Fitting a nanobody to a helical patch on XisI

A surface that mixes oily and charged side chains poses two problems at once. A binder has to cover the hydrocarbon while supplying partners for any polar groups it cuts off from water. The XisI protein from the Terrabacteria group offers such a surface, formed by helices and nearby loops. Every structure and effect described here comes from a computer model's assessment of the interface, not from measurement.

Target sequence: MVRIEEVKTEQYRQYVIDLVKRYVGYKPRYGEVELEAVMDHEHGHYEVITIGWENDERVHGCLLHIDLKDNKLWIQHDGTDAGIANLLVEMGVPKEDIVLGFQPLYKRPYTGFAVN

Starting nanobody: DVQLVESGGGLVQAGGSLRVSCAASGRPGSLITMGWFRQAPGKEREFVAAINWFLDKPYYADSVKGRFTISRDSAKNTVYLQMNSLKPEDTAVYYCAASSRSLGDLATAASAYKYWGQGTQVTVSS

A model of the two together, with the target as the first chain:
Amino acid sequence: MVRIEEVKTEQYRQYVIDLVKRYVGYKPRYGEVELEAVMDHEHGHYEVITIGWENDERVHGCLLHIDLKDNKLWIQHDGTDAGIANLLVEMGVPKEDIVLGFQPLYKRPYTGFAVN
Amino acid sequence: DVQLVESGGGLVQAGGSLRVSCAASGRPGSLITMGWFRQAPGKEREFVAAINWFLDKPYYADSVKGRFTISRDSAKNTVYLQMNSLKPEDTAVYYCAASSRSLGDLATAASAYKYWGQGTQVTVSS
Repeated sequence: MVRIEEVKTEQYRQYVIDLVKRYVGYKPRYGEVELEAVMDHEHGHYEVITIGWENDERVHGCLLHIDLKDNKLWIQHDGTDAGIANLLVEMGVPKEDIVLGFQPLYKRPYTGFAVN
Repeated sequence: DVQLVESGGGLVQAGGSLRVSCAASGRPGSLITMGWFRQAPGKEREFVAAINWFLDKPYYADSVKGRFTISRDSAKNTVYLQMNSLKPEDTAVYYCAASSRSLGDLATAASAYKYWGQGTQVTVSS
């Protein structure tokens, strides 16, 4: 019986989907490196993956990883320059609903975001 | 890695209108804030307008509020500046600028922008 929480959680999901879609973009693939969206709506995992080659070196990594978990947005990795946590706040997500998952637990109380 | 190309400049009579465009290429999806600055001969570059790709909250210099409108087209990775009621004082080279960050109030500071276009001349004759 938490219909407000369900609406809020779906709003957060849409914000994350919009972020992921913006990063993978509409531009054609350039060179040997591309960005790929991986969206698991069932378990709340949202990623932007870098895949390709730079000369003879394999490029494979995570640019952005956000989980929707326990009605909060967990930033597991932010390889962007954007400062994704602050962008989500500007979009309307309260700081208490954002967890900096890439920070160890003992540091989280000092970030201004949720600990858990 | 990001390239910005302005277009649409030209000569226009005072009171007229003109639209300039800035197309982003390379990795435009990494850009969060895009804006316009202008520089008249002998003057410092000044802020005109800026917009965030995820927020519907444009910023304008006081000198252009009500006359200029900034907008964006996500499909084309392009921002536009619609300039109405042009005055001779609007004559300048207009530069597109972009940042990979959400800038907030810093959107008015040229030093906050990493990527710049080459500029497009706008000339308003009296």

Residues are numbered sequentially along each chain, without an antibody numbering scheme. At the start, the binder's CDR2 loop lays W53, F54 and L55 across target L19, R22, L87, E90 and M91. In CDR3, S100 and S102 hydrogen-bond to target A82 and E90, respectively. Each candidate carries mutations in the binder and is compared with the parent, the best design so far.

What does L31I+A107Y do in CDR1 and CDR3? Prediction: the modelled interaction gets stronger, and this becomes the parent. Position 31 loses its backbone hydrogen bond to target R22, and position 107 makes no lasting contact before or after. However, the nanobody shifts, adding hydrogen bonds from binder N52 and K57 to target E90, and from the F54 backbone to target R22. The new placement may explain the gain, though neither mutation can be credited alone.

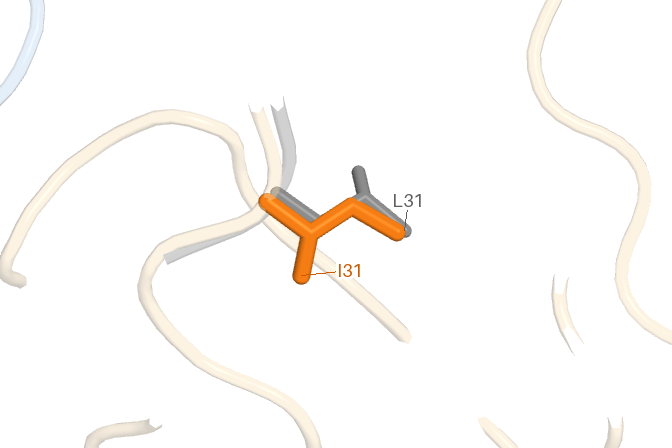
L31I with the old binder overlaid on the new pose; close-ups show old side chains in gray, new ones in orange and any nearby target residues in blue. Throughout, dashed lines are the polar contacts of just the one model drawn; the text follows the consensus of the predictions, so the two can differ.

How does W53L+S100T fare in CDR2 and CDR3? Prediction: it scores above the parent and replaces it. Since the shift, W53 has had no stable hold on the target, and leucine has none either. Threonine, like serine, only grazes target D81 and A82. The contacts leave this gain unexplained.

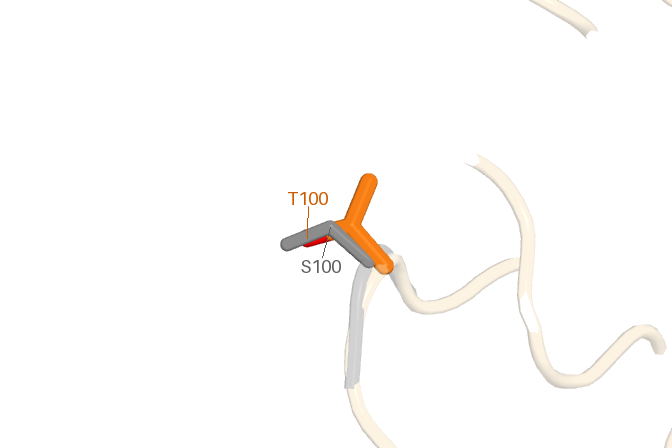
S100T, with no target residue near enough to draw.

What about K57I alone, in CDR2? Prediction: it is helpful, and it is kept. Lysine's hydrogen bond to the backbone of target E90 gives way to a faint touch from isoleucine, while binder L55 gains packing against target R22. An exposed hydrogen bond competes with water, so it may be worth less than a snugger loop.

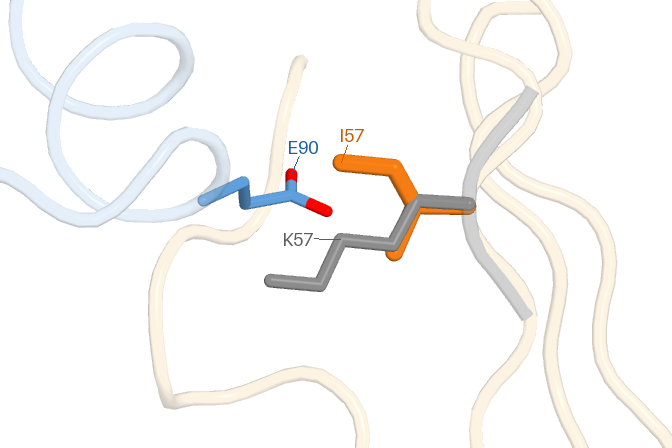
K57I beside target E90.

What follows from F54L+Y59R+L103F+D105Q, spanning CDR2 and CDR3? Prediction: binding is greatly diminished, and the parent stays. The model finds no reliable pose, so only the old contacts can be read. Binder F54 packs against target R22, Y23 and L87, Y59 hydrogen-bonds to E90, L103 brushes N86 and E90, and D105 forms a salt bridge with K95. Losing an aromatic ring or a charge pair could each be costly.

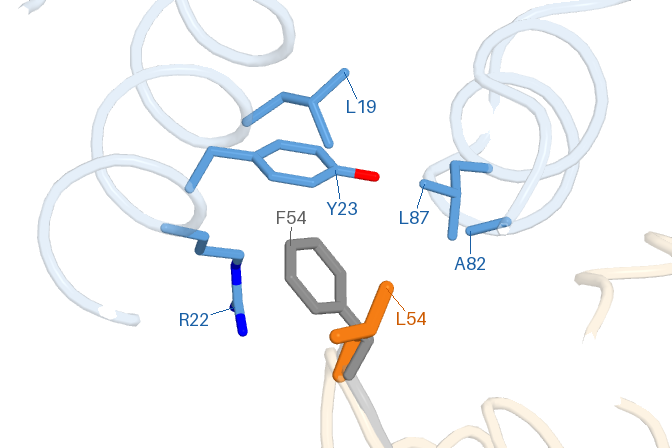
F54L overlaid on the parent's pose, among target L19, R22, Y23, A82 and L87.

How does N52H+D105A compare? Prediction: it scores far below the parent and is dropped. No convincing complex emerges. In the parent, N52 rests against target E90 and hydrogen-bonds to it, a geometry that a bulkier histidine may not reproduce. Alanine, meanwhile, has no charge to offer target K95.

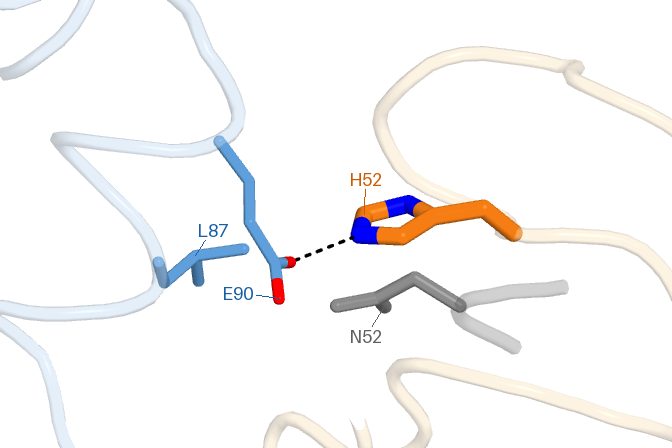
N52H near target L87 and E90.

What happens with L55F+D105E? Prediction: the modelled interaction gets much weaker, with no dependable pose, and both are discarded. Binder L55 sits among target R22, L87, E90 and M91, where a rigid ring might not fit. Glutamate keeps the charge that pairs with target K95 but extends it by one carbon. Conserving chemical class is not enough in this pair.

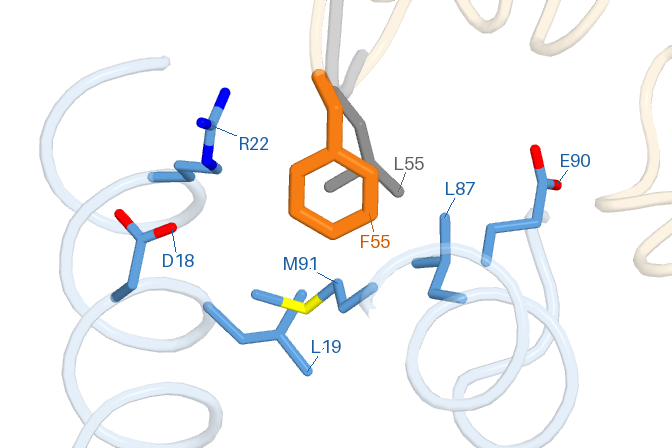
L55F overlaid on the parent's pose, near target R22, L87, E90 and M91.

Where does Y59N+S102R+G104L+D105S lead? Prediction: affinity is expected to fall sharply, so the parent stands. The model cannot place this candidate with confidence. Binder S102 normally nestles against target N86 and L87, hydrogen-bonding to both and to A82 and E90, so arginine probably lacks room. The other mutations disturb the bonds from Y59 and the G104 backbone to target E90, and remove the partner of target K95.

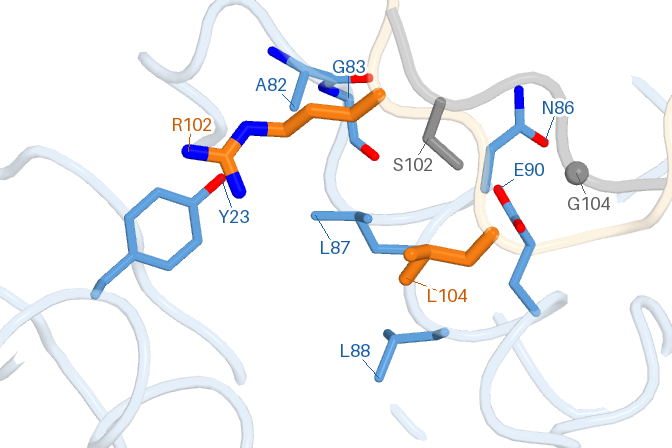
S102R and G104L overlaid on the parent's pose, near target A82, N86, L87 and E90.

And N52D+S102F? Prediction: the pair is very harmful and is left behind, with no clear binding pose. Both original residues hydrogen-bond to target E90. Aspartate would bring a negative charge up to that glutamate, while phenylalanine would replace a small hydroxyl with a large ring. Repulsion and crowding are both plausible causes.

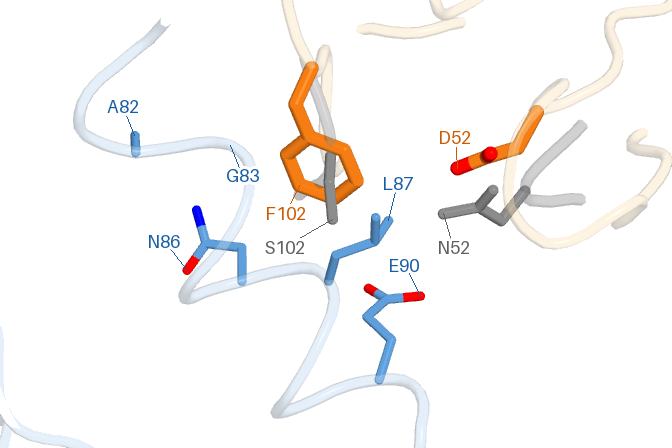
S102F and N52D around target A82, N86, L87 and E90.

What is the effect of L106R+A110G in CDR3? Prediction: it boosts binding and becomes the parent. Neither position holds a contact with the target before or after, but binder F54 now also packs against target Y26. An indirect effect through loop shape is possible.

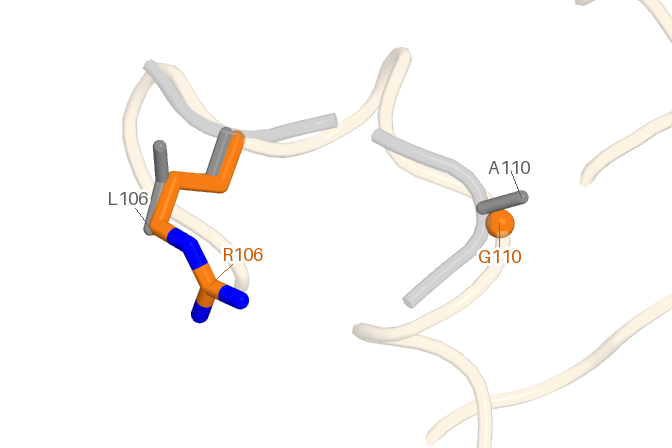
L106R and A110G, with no target residue near enough to draw.

How does G26V+L103N perform in CDR1 and CDR3? Prediction: it falls far below the parent and is set aside. Its pose is uncertain, and the old contacts say little about why: binder G26 has no regular target partner, and L103 only skims target N86 and E90. Either residue might help shape its loop.

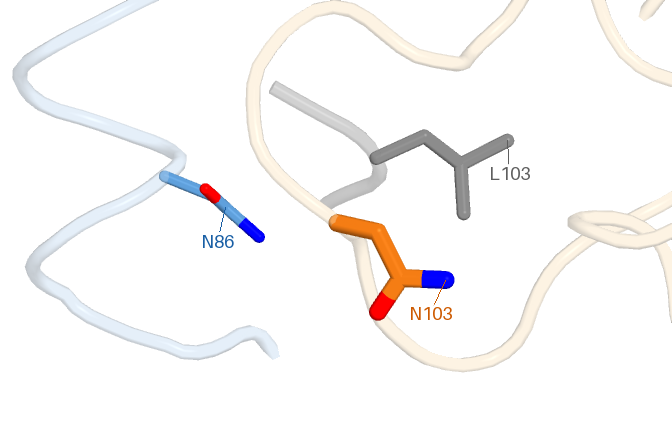
L103N overlaid on the parent's pose, beside target N86.

What comes of L55G+D56F+Y59L+T100I? Prediction: affinity is expected to drop steeply, and nothing is retained. The model settles on no trustworthy complex. Glycine removes the side chain covering target L87, E90 and M91, and leucine lacks the hydroxyl that Y59 offers E90. Those losses seem likelier causes than the changes at D56 and T100, which have little or no target contact.

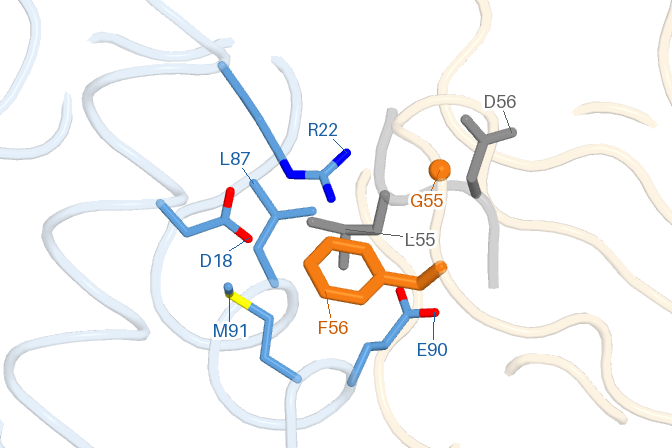
L55G and D56F overlaid on the parent's pose, near target R22, L87, E90 and M91.

What does F54I+L103F bring? Prediction: a much weaker modelled interaction, without a credible pose, so the parent remains. Isoleucine is hydrophobic but lacks the flat face that F54 presents to target R22, Y23, Y26 and L87. Phenylalanine also adds bulk near target N86, so the blame cannot be assigned.

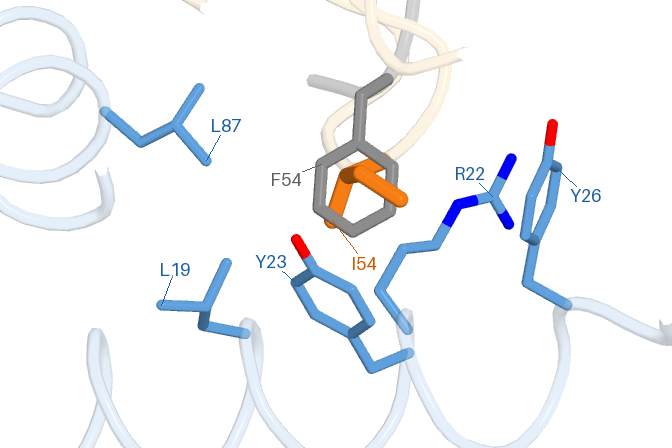
F54I among target L19, R22, Y23, Y26 and L87.

How about F54I+Y59H+R101T+G104A? Prediction: it scores well below the parent and is not kept. Here the contacts can be compared. I54 still packs against target R22, Y23 and Y26, but loses L87 and the backbone bond to R22. H59 preserves the bond to target E90, and A104 packs against N86 and V89. T101 loses arginine's hydrogen bond to the target D81 backbone, and the D105 salt bridge to target K95 disappears. New contacts from binder I31 and I32 to target Y26, and from D56 to target R22, apparently fail to compensate.

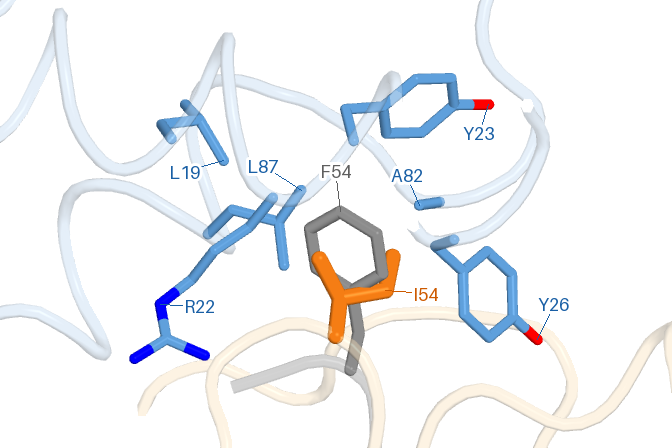
F54I with target L19, R22, Y23, Y26, A82 and L87.

What does P28L+G104I do in CDR1 and CDR3? Prediction: it strongly diminishes binding and is dropped, yielding no firm pose. Binder P28 has no persistent target contact, though proline may brace its loop. G104 lies just against target N86, V89 and E90, where a branched side chain could crowd the helix.

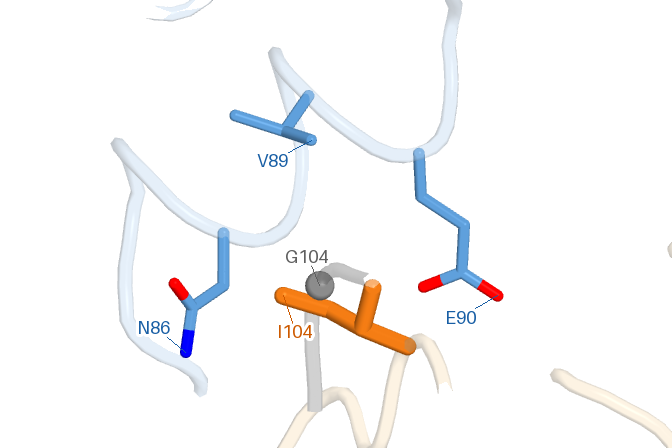
G104I facing target N86, V89 and E90.

How does Y59N+D105R fare? Prediction: it is severely harmful, leaving the pose unresolved and the parent in place. Asparagine is probably too short to reach target E90 as tyrosine does, and arginine turns an attraction to target K95 into a likely repulsion.

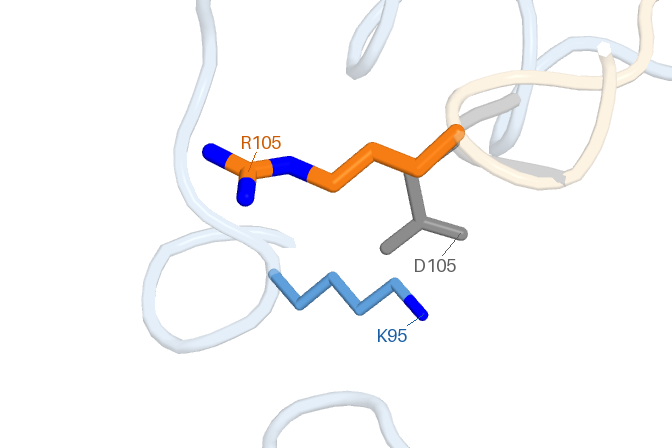
D105R overlaid on the parent's pose, beside target K95.

What results from G29D+R101K+A109E+A112L in CDR1 and CDR3? Prediction: affinity is expected to rise, and all four are kept. Lysine preserves arginine's hydrogen bond to the target D81 backbone. The other three positions stay out of steady contact, so the source of the gain is unclear.

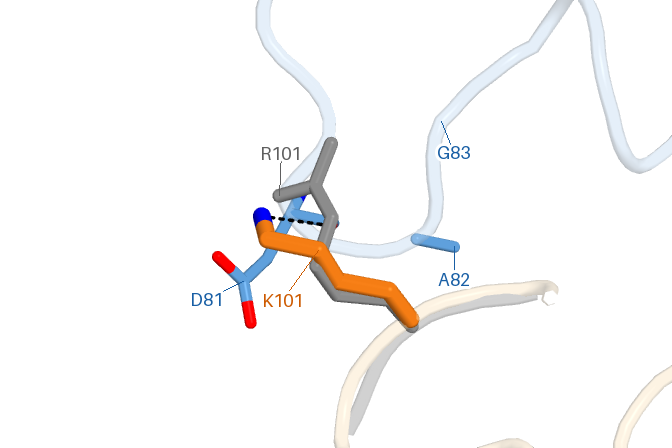
R101K near target D81, A82 and G83.

This last candidate is the best overall, scoring far above the start with a confidently modelled interface. It carries G29D+L31I+W53L+K57I+S100T+R101K+L106R+A107Y+A109E+A110G+A112L.

Final nanobody: DVQLVESGGGLVQAGGSLRVSCAASGRPDSIITMGWFRQAPGKEREFVAAINLFLDIPYYADSVKGRFTISRDSAKNTVYLQMNSLKPEDTAVYYCAASTKSLGDRYTEGSLYKYWGQGTQVTVSS

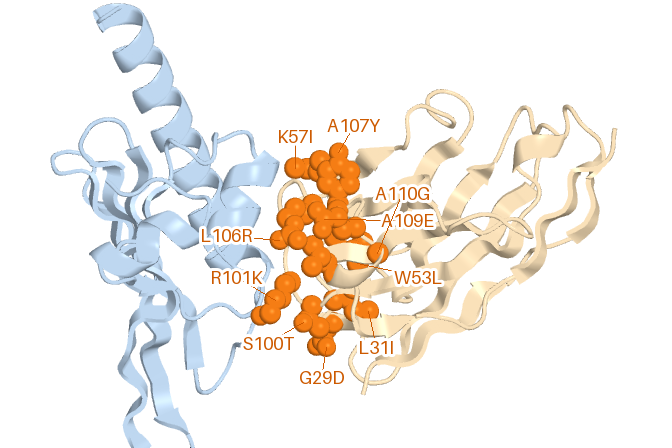
The final complex, with the target pale blue, the binder pale orange and changed side chains as orange spheres.

The predictions favor hydrophobic cover for target R22, Y23, L87 and M91, supplied by an aromatic ring at binder position 54 and leucine at 55, with I32 resting on target A82. They favor neutral hydrogen-bond donors around target E90: N52, Y59 and a small S102 that also grips A82, N86 and L87. At the edges, a long basic side chain at 101 suits the target D81 backbone, and aspartate at 105 suits target K95.

The patterns to avoid are bulk at binder 102 or 104, like charges facing target E90 or K95, and loss of the hydrophobic cover. These are inferences, since every losing candidate combines several mutations. The predicted gains come from leaving the central side chains intact and varying the residues around them.